Reading the interface of a minibinder, edit by edit

The target is a DNA starvation/stationary phase protection protein from Bacillales: MAIEHAHSHRHPEESAAITLNHLVANLGVLYVKLHQYHWHVKGPHFFTLHAKFEELYNDTTGYFDSFAERLLQLGERPYSTLQEFNEHAFIKEEVYQQEIHADKMVEDLVNDYRAIRDYTVKGIELAGNEGDTVTEDMLIEYKNNLDFQLWNLQAYLGKDATEGE

The starting design is a 65-residue minibinder: SEEERRERIREELSRRMLEYVEKRMESLRKNGGKFTEEGRKVNREIQAEHKDDARAYLREQEAKQ

Backbone model:
């Protein structure tokens, strides 16, 4: 027996669930990218950055898992393959073919973290509008962590947190 | 000199970043590398302490100028 609804036959183009799934894809890419930088970093701050990139990919793994599991709790299917991550991520990665200066690695991460932060802010609004208070809370907590990490990376570069915004 | 001062500040901030990272990584190892609710609370406290201490240090250095 089919159940028909009087409302639109199309799903919303934006939602908290779509935001979560795009975050899953981007964090999948970021996880690999942080490992690449962790492996290849050189220079006078090697010990600091080698450790920092490890902290960051452990941080990323936790949110990656949390967002995927939240999608399952919402009855949604998280992206779970490298193909899906690459297709839906907006941050970019490059094959490591030539040496990248350590400061360039950090600058690139600042750009990626800002893009993820801005997308997370949109997700906070969407979750709030939908009455999904749990997702909203998770994304607010993540945004707070992103702000800390951006401040921290910018400080390494000798910049104020919002420099270049 | 002013350049020696700026370099000393840069080196101290770098040292504080490494100290913070070591504390956070120790916390993550204790929690099996997972972001549990308790692990997140501890990490938030470590992050706040680092941020507050670094900001206080910078204000103190500005006051000496």
């Amino acid at each position: 027996m089919a159940i028909e609804h009087a409302h639109s036959h199309r799903h919303p183009e934006e939602s908290a669930a779509i935001t979560l799934n795009h975050l899953v894809a981007n964090l999948g890419v970021l996880y690999v990218k942080l490992h690449q930088y962790h492996w290849h970093v050189k220079g006078p701050h090697f010990f600091t950055l080698h450790a920092k990139f490890e902290e960051l990919y452990n941080d990323t793994t936790g949110y990656f898992d949390s967002f995927a599991e939240r999608l399952l709790q919402l009855g949604e299917r998280p992206y779970s393959t490298l193909q899906e991550f690459n297709e839906h991520a907006f941050i970019k990665e490059e094959v490591y073919q030539q040496e990248i200066h350590a400061d360039k690695m950090v600058e690139d991460l600042v750009n990626d973290y800002r893009a993820i932060r801005d997308y997370t802010v949109k997700g906070i609004e969407l979750a709030g509008n939908e009455g999904d208070t749990v997702t909203e809370d998770m994304l607010i907590e993540y945004k707070n962590n992103l702000d800390f990490q951006l401040w921290n990376l910018q400080a390494y570069l000798g910049k104020d947190a919002t420099e270049g915004e | 000199s002013e350049e020696e001062r700026r370099e000393r500040i840069r080196e101290e901030l770098s040292r504080r970043m490494l100290e913070y990272v070591e504390k956070r990584m120790e916390s993550l190892r204790k929690n099996g590398g997972k972001f549990t609710e308790e692990g997140r609370k501890v990490n938030r406290e470590i992050q706040a302490e680092h941020k507050d201490d670094a900001r206080a240090y910078l204000r103190e250095q500005e006051a000496k100028q």

The site is mostly helical. The binder's first helix lies along target Thr48, Lys52 and the acidic Glu54, Glu55 and Asp59. A binder loop reaches target Tyr63, and the second helix faces target Phe148 and Trp151. Every structure and every effect on binding here is computed rather than measured. Each mutant is made from, and compared with, the best design so far, called the template. Edits always refer to binder residues.

What does p.Met25Arg do in the first helix?

Prediction: the mutant binds more tightly. Methionine rests against target Glu54 and Glu55, whereas arginine forms a salt bridge with Glu54. A positive charge probably suits this acidic patch better than a nonpolar chain, although binder Gln47 loses its hydrogen bond to target Asn145. This mutant becomes the template.

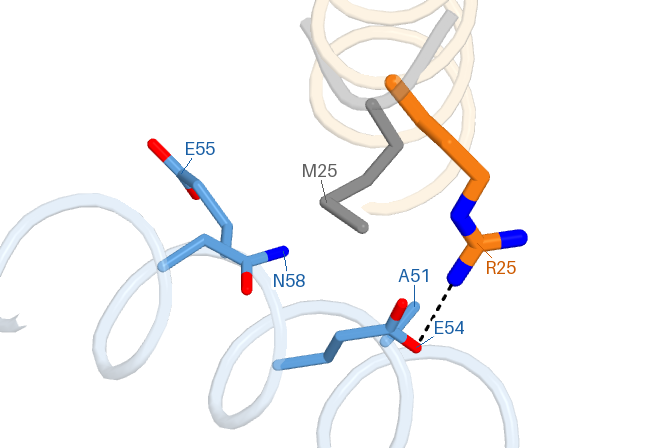
Close-up of p.Met25Arg near Glu54 and Glu55, with the old side chain gray, the new one orange and target residues blue. Here and below, any dashes link polar atoms that lie close in one sampled model; some don't hold up in repeat predictions, and the text doesn't count them.

What follows from p.Arg10Gln/p.Val21Pro?

Prediction: affinity falls sharply, and the mutant cannot be placed reliably on the target. In the template, Arg10 forms a salt bridge with target Asp103 and a hydrogen bond to the backbone of Tyr156, while Val21 sits against target Ala51, Lys52 and Glu55. Glutamine lacks the charge and proline tends to disrupt helices, so either edit could be responsible.

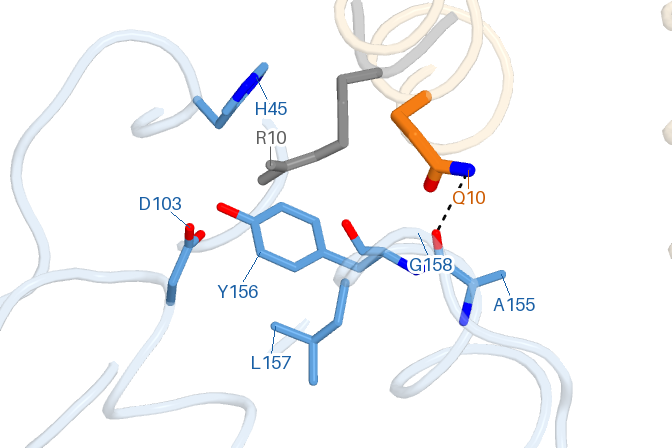
The p.Arg10Gln edit with target His45, Asp103 and Tyr156.

How does p.Val21Leu fare?

Prediction: it binds much more weakly. Leucine meets the same target residues as valine, but nearby binder Ser14 loses contact with target His45 and a backbone hydrogen bond to Thr48, and binder Met17 leaves target Tyr156. The longer side chain may push the helix out of position.

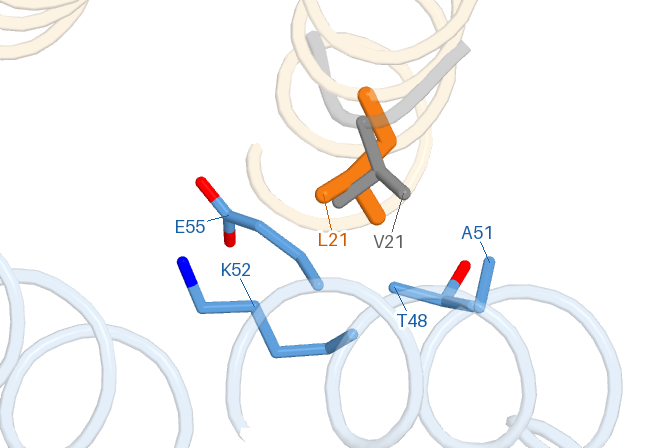
The p.Val21Leu edit with target Ala51, Lys52 and Glu55.

What happens with p.Met17Phe?

Prediction: binding weakens greatly, and the bound arrangement is uncertain. Methionine fits among target Thr48, Lys52, Asn152 and Tyr156. Its flexible chain can presumably follow a space that a rigid ring cannot.

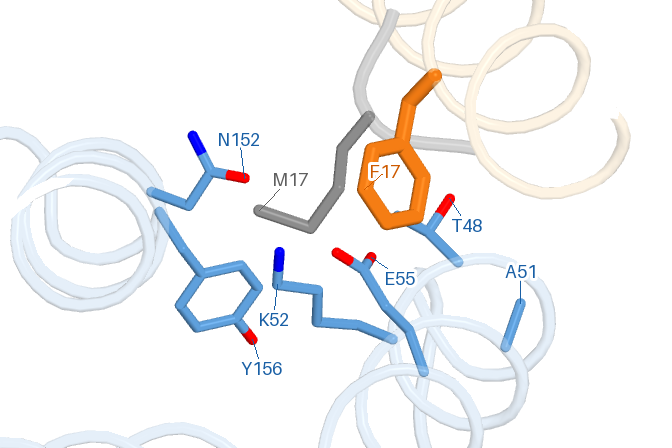
The p.Met17Phe edit with target Thr48, Lys52, Asn152 and Tyr156.

What about p.Arg10Gln/p.Tyr20Leu?

Prediction: this is a far poorer binder, with no dependable placement. Besides removing the charge that pairs with target Asp103, it replaces Tyr20, which lies against target Phe148 and Glu55 and hydrogen-bonds to the latter. Leucine offers neither ring nor hydroxyl. Since p.Arg10Gln again has a companion, its own effect remains unknown.

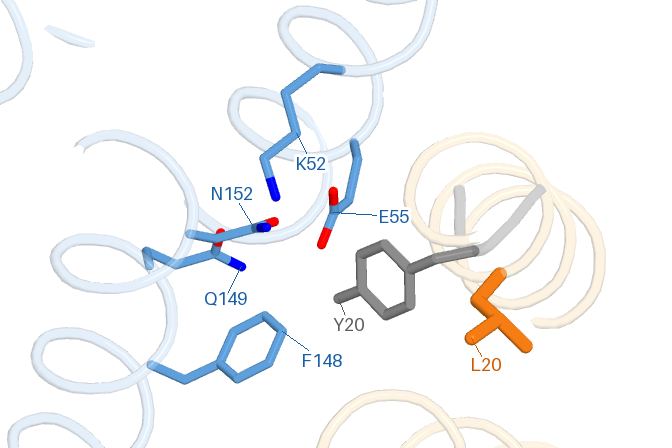
The p.Tyr20Leu edit with target Glu55 and Phe148, the mutant overlaid on the template's pose.

Does p.Ser14Thr change anything?

Prediction: affinity drops steeply, and the modelled complex is unreliable. Ser14 sits close against target His45 and hydrogen-bonds to both it and Thr48. Threonine keeps the hydroxyl, so its extra methyl group is the likely difficulty in such close quarters.

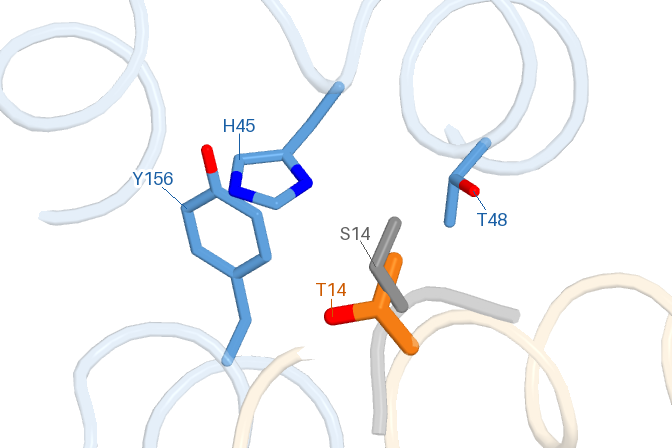
The p.Ser14Thr edit with target His45, Thr48 and Tyr156.

In the second helix, what does p.Gln47Leu do?

Prediction: it greatly weakens binding and leaves the binder's position in doubt. Gln47 lies against target Phe148, seemingly a reasonable neighbor for leucine. That contact does not explain the result, though the polar target residues Asn145 and Gln149 are also nearby.

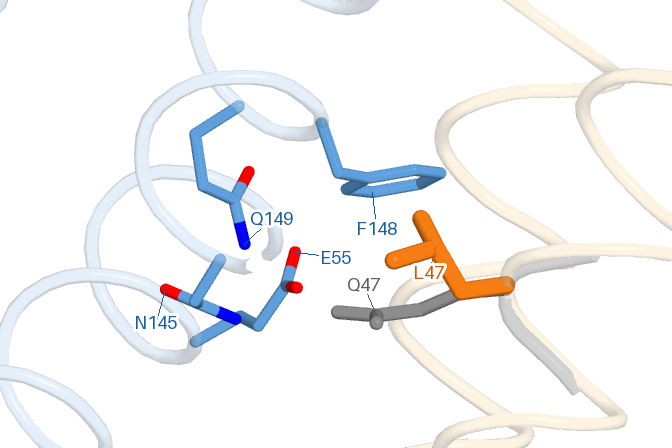
The p.Gln47Leu edit with target Asn145, Phe148 and Gln149, the mutant overlaid on the template's pose.

How does p.Arg15Leu compare?

Prediction: the mutant binds more weakly. Arg15 has no lasting contact with the target, and leucine only grazes target Thr48. The contacts offer little explanation; perhaps a largely exposed position is better left polar.

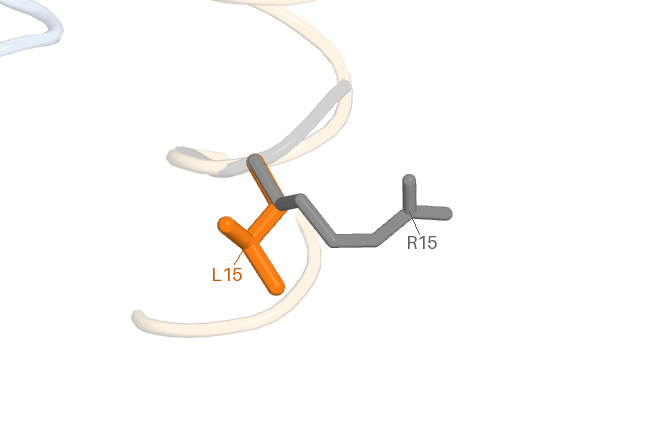
The p.Arg15Leu edit, with no target residue near enough to be drawn.

What is the effect of p.Gln47Ala?

Prediction: affinity falls a long way. Alanine still touches target Phe148, so merely reaching that ring is not enough. Like leucine, it lacks glutamine's length and polar tip, either of which may matter.

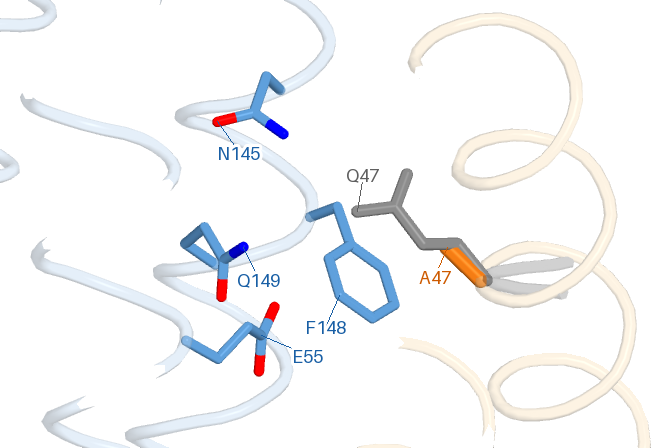
The p.Gln47Ala edit with target Asn145, Phe148 and Gln149.

Where does p.His50Asn lead?

Prediction: to much weaker binding. Histidine lies against target Phe148 and Trp151 and hydrogen-bonds to Asn152, while asparagine only brushes these residues. Binder Arg24 gains contact with target Asp59, but that apparently cannot make up for losing a ring beside an aromatic surface.

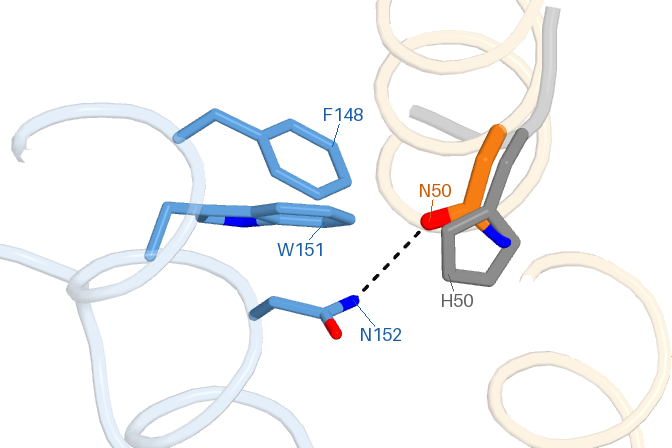
The p.His50Asn edit with target Phe148, Trp151 and Asn152.

What comes of p.Leu18Ala?

Prediction: a far poorer binder, whose place on the target is unresolved. Leu18 rests against target Thr48. Shortening it to a methyl group probably removes nonpolar surface that helps seat the first helix.

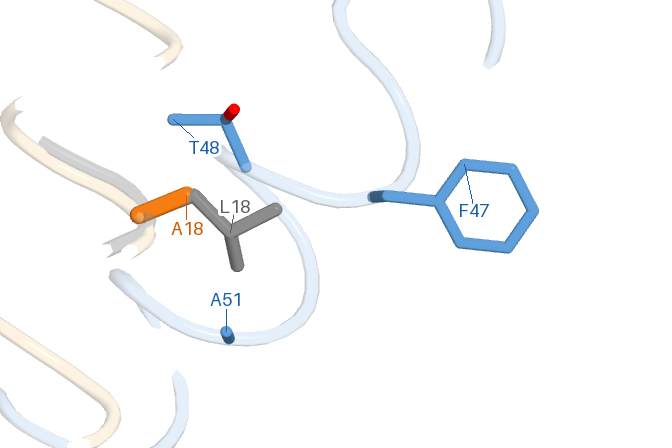
The p.Leu18Ala edit with target Phe47 and Thr48, the mutant overlaid on the template's pose.

In the loop, what does p.Lys34Leu do?

Prediction: it greatly strengthens binding. Lysine makes no consistent contact with the target, whereas leucine settles against target Tyr63, which binder Phe35 already touches. The likely benefit is a broader hydrophobic patch over that ring. This mutant becomes the template, carrying Arg25 and Leu34.

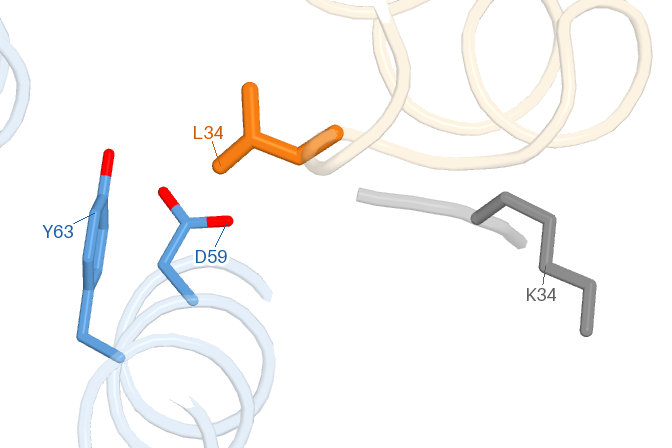
The p.Lys34Leu edit with target Asp59 and Tyr63, the previous binder overlaid on the mutant's pose.

What does p.Met17Phe do on this template?

Prediction: affinity again falls sharply, without a trustworthy bound structure. Methionine still occupies the space among target Thr48, Lys52, Asn152 and Tyr156, and the altered loop apparently does nothing to make room there for a ring.

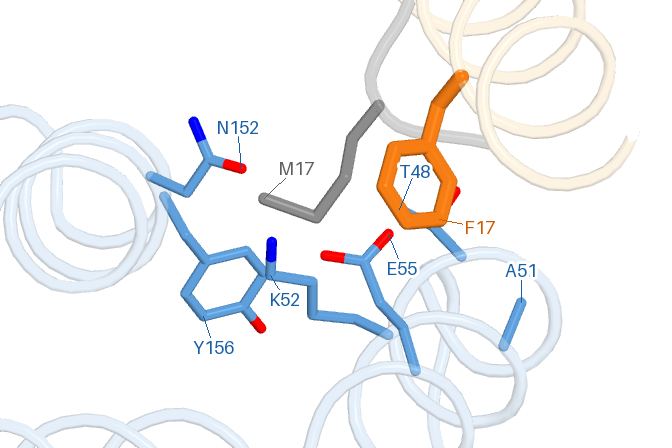
The p.Met17Phe edit with target Thr48, Lys52, Asn152 and Tyr156.

How does p.Leu13Ile/p.His50Tyr fare?

Prediction: affinity rises. Leu13 only skims target Ala155, and isoleucine lightly touches Tyr156 as well. Tyr50 keeps histidine's contacts with target Phe148 and Trp151 and its hydrogen bond to Asn152, against which it now also rests. Elsewhere, binder Arg10 gains contact with target His45, and binder Arg55 with target Trp151. A larger ring plausibly suits this aromatic surface, but neither edit is tested alone, so the credit cannot be divided. Both enter the template.

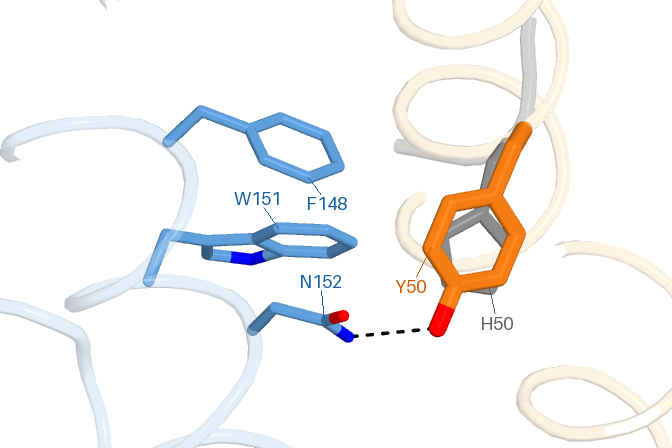
The p.His50Tyr edit with target Phe148, Trp151 and Asn152.

What follows from p.Ile13Gln?

Prediction: the mutant binds far more weakly. Glutamine lies against target Ala155 but loses isoleucine's light contact with Tyr156, and binder Arg55 leaves target Trp151. This position may prefer a nonpolar side chain, as both leucine and isoleucine provide, even though their contacts are slight.

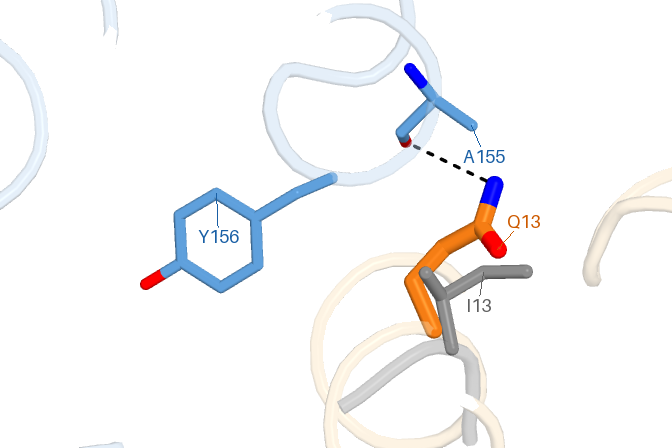
The p.Ile13Gln edit with target Ala155 and Tyr156.

And p.Gln47Tyr?

Prediction: binding weakens greatly. Tyrosine keeps the contact with target Phe148 and adds hydrogen bonds to Asn145 and Gln149. However, binder Tyr20 loses its hydrogen bond to target Glu55, and binder Arg55 its contact with target Trp151, so local gains may come at the cost of the wider fit. Taken with leucine and alanine, this suggests that glutamine's particular size and polarity suit the position.

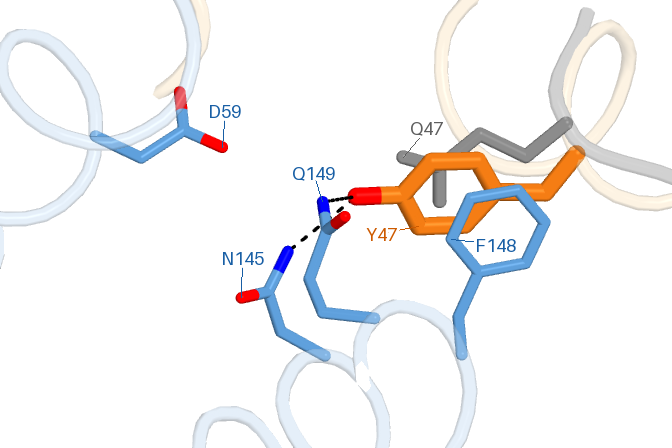
The p.Gln47Tyr edit with target Asn145, Phe148 and Gln149.

What does p.Arg24Gly do?

Prediction: it makes a much poorer binder. Arg24 forms salt bridges with target Glu55 and Asp59, while glycine makes no stable contact and may also loosen the helix. Binder Leu34 gains contact with target Asp59, but a nonpolar chain cannot replace the charge pairing.

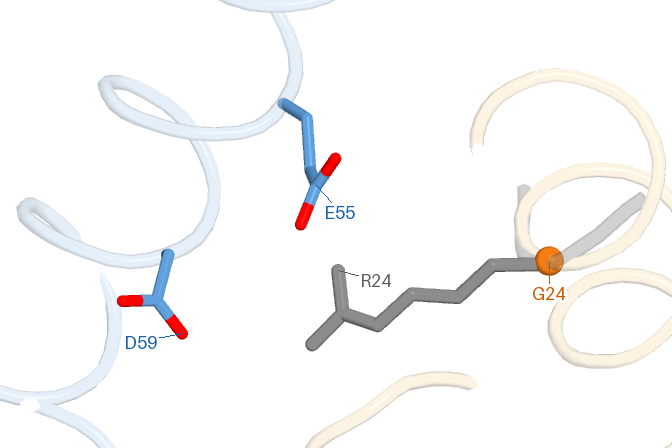
The p.Arg24Gly edit with target Glu55 and Asp59.

The best design overall carries p.Leu13Ile/p.Met25Arg/p.Lys34Leu/p.His50Tyr. It is predicted to bind far more tightly than the starting design, through a confidently modelled interface.

Its sequence is: SEEERRERIREEISRRMLEYVEKRRESLRKNGGLFTEEGRKVNREIQAEYKDDARAYLREQEAKQ

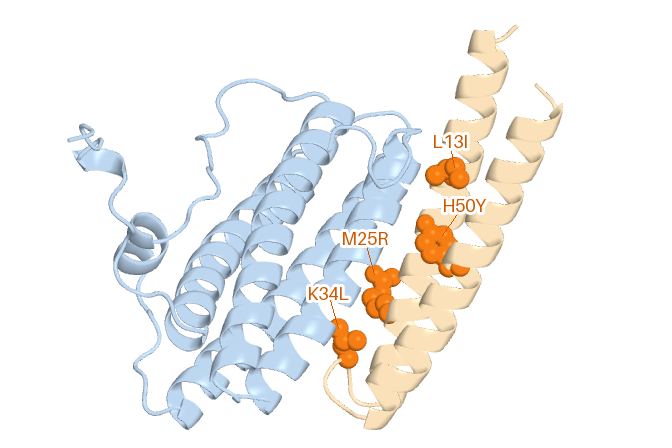
The whole final complex, with the target pale blue, the binder pale orange and side chains that differ from the start as orange spheres.

So what does this target want from a binder? The predictions favor positive charge at binder positions 24 and 25, facing target Glu54, Glu55 and Asp59, and hydrophobic side chains at 34 and 35, covering target Tyr63. Against target Phe148 and Trp151, they favor a ring at binder position 50 that can also hydrogen-bond to target Asn152, with glutamine kept at binder position 47.

Along the binder's first helix, they favor a close fit: small, polar Ser14, flexible Met17, compact Val21, and nonpolar bulk at 13 and 18. Binder Arg10 and Tyr20 also make specific contacts worth preserving, though neither is changed alone.

The predictions argue against added bulk at binder positions 14, 17 and 21, against trimming 18, 24 or 50, and against leucine at 15. Even new hydrogen bonds, as tyrosine at 47 shows, can accompany weaker predicted binding when contacts elsewhere are lost.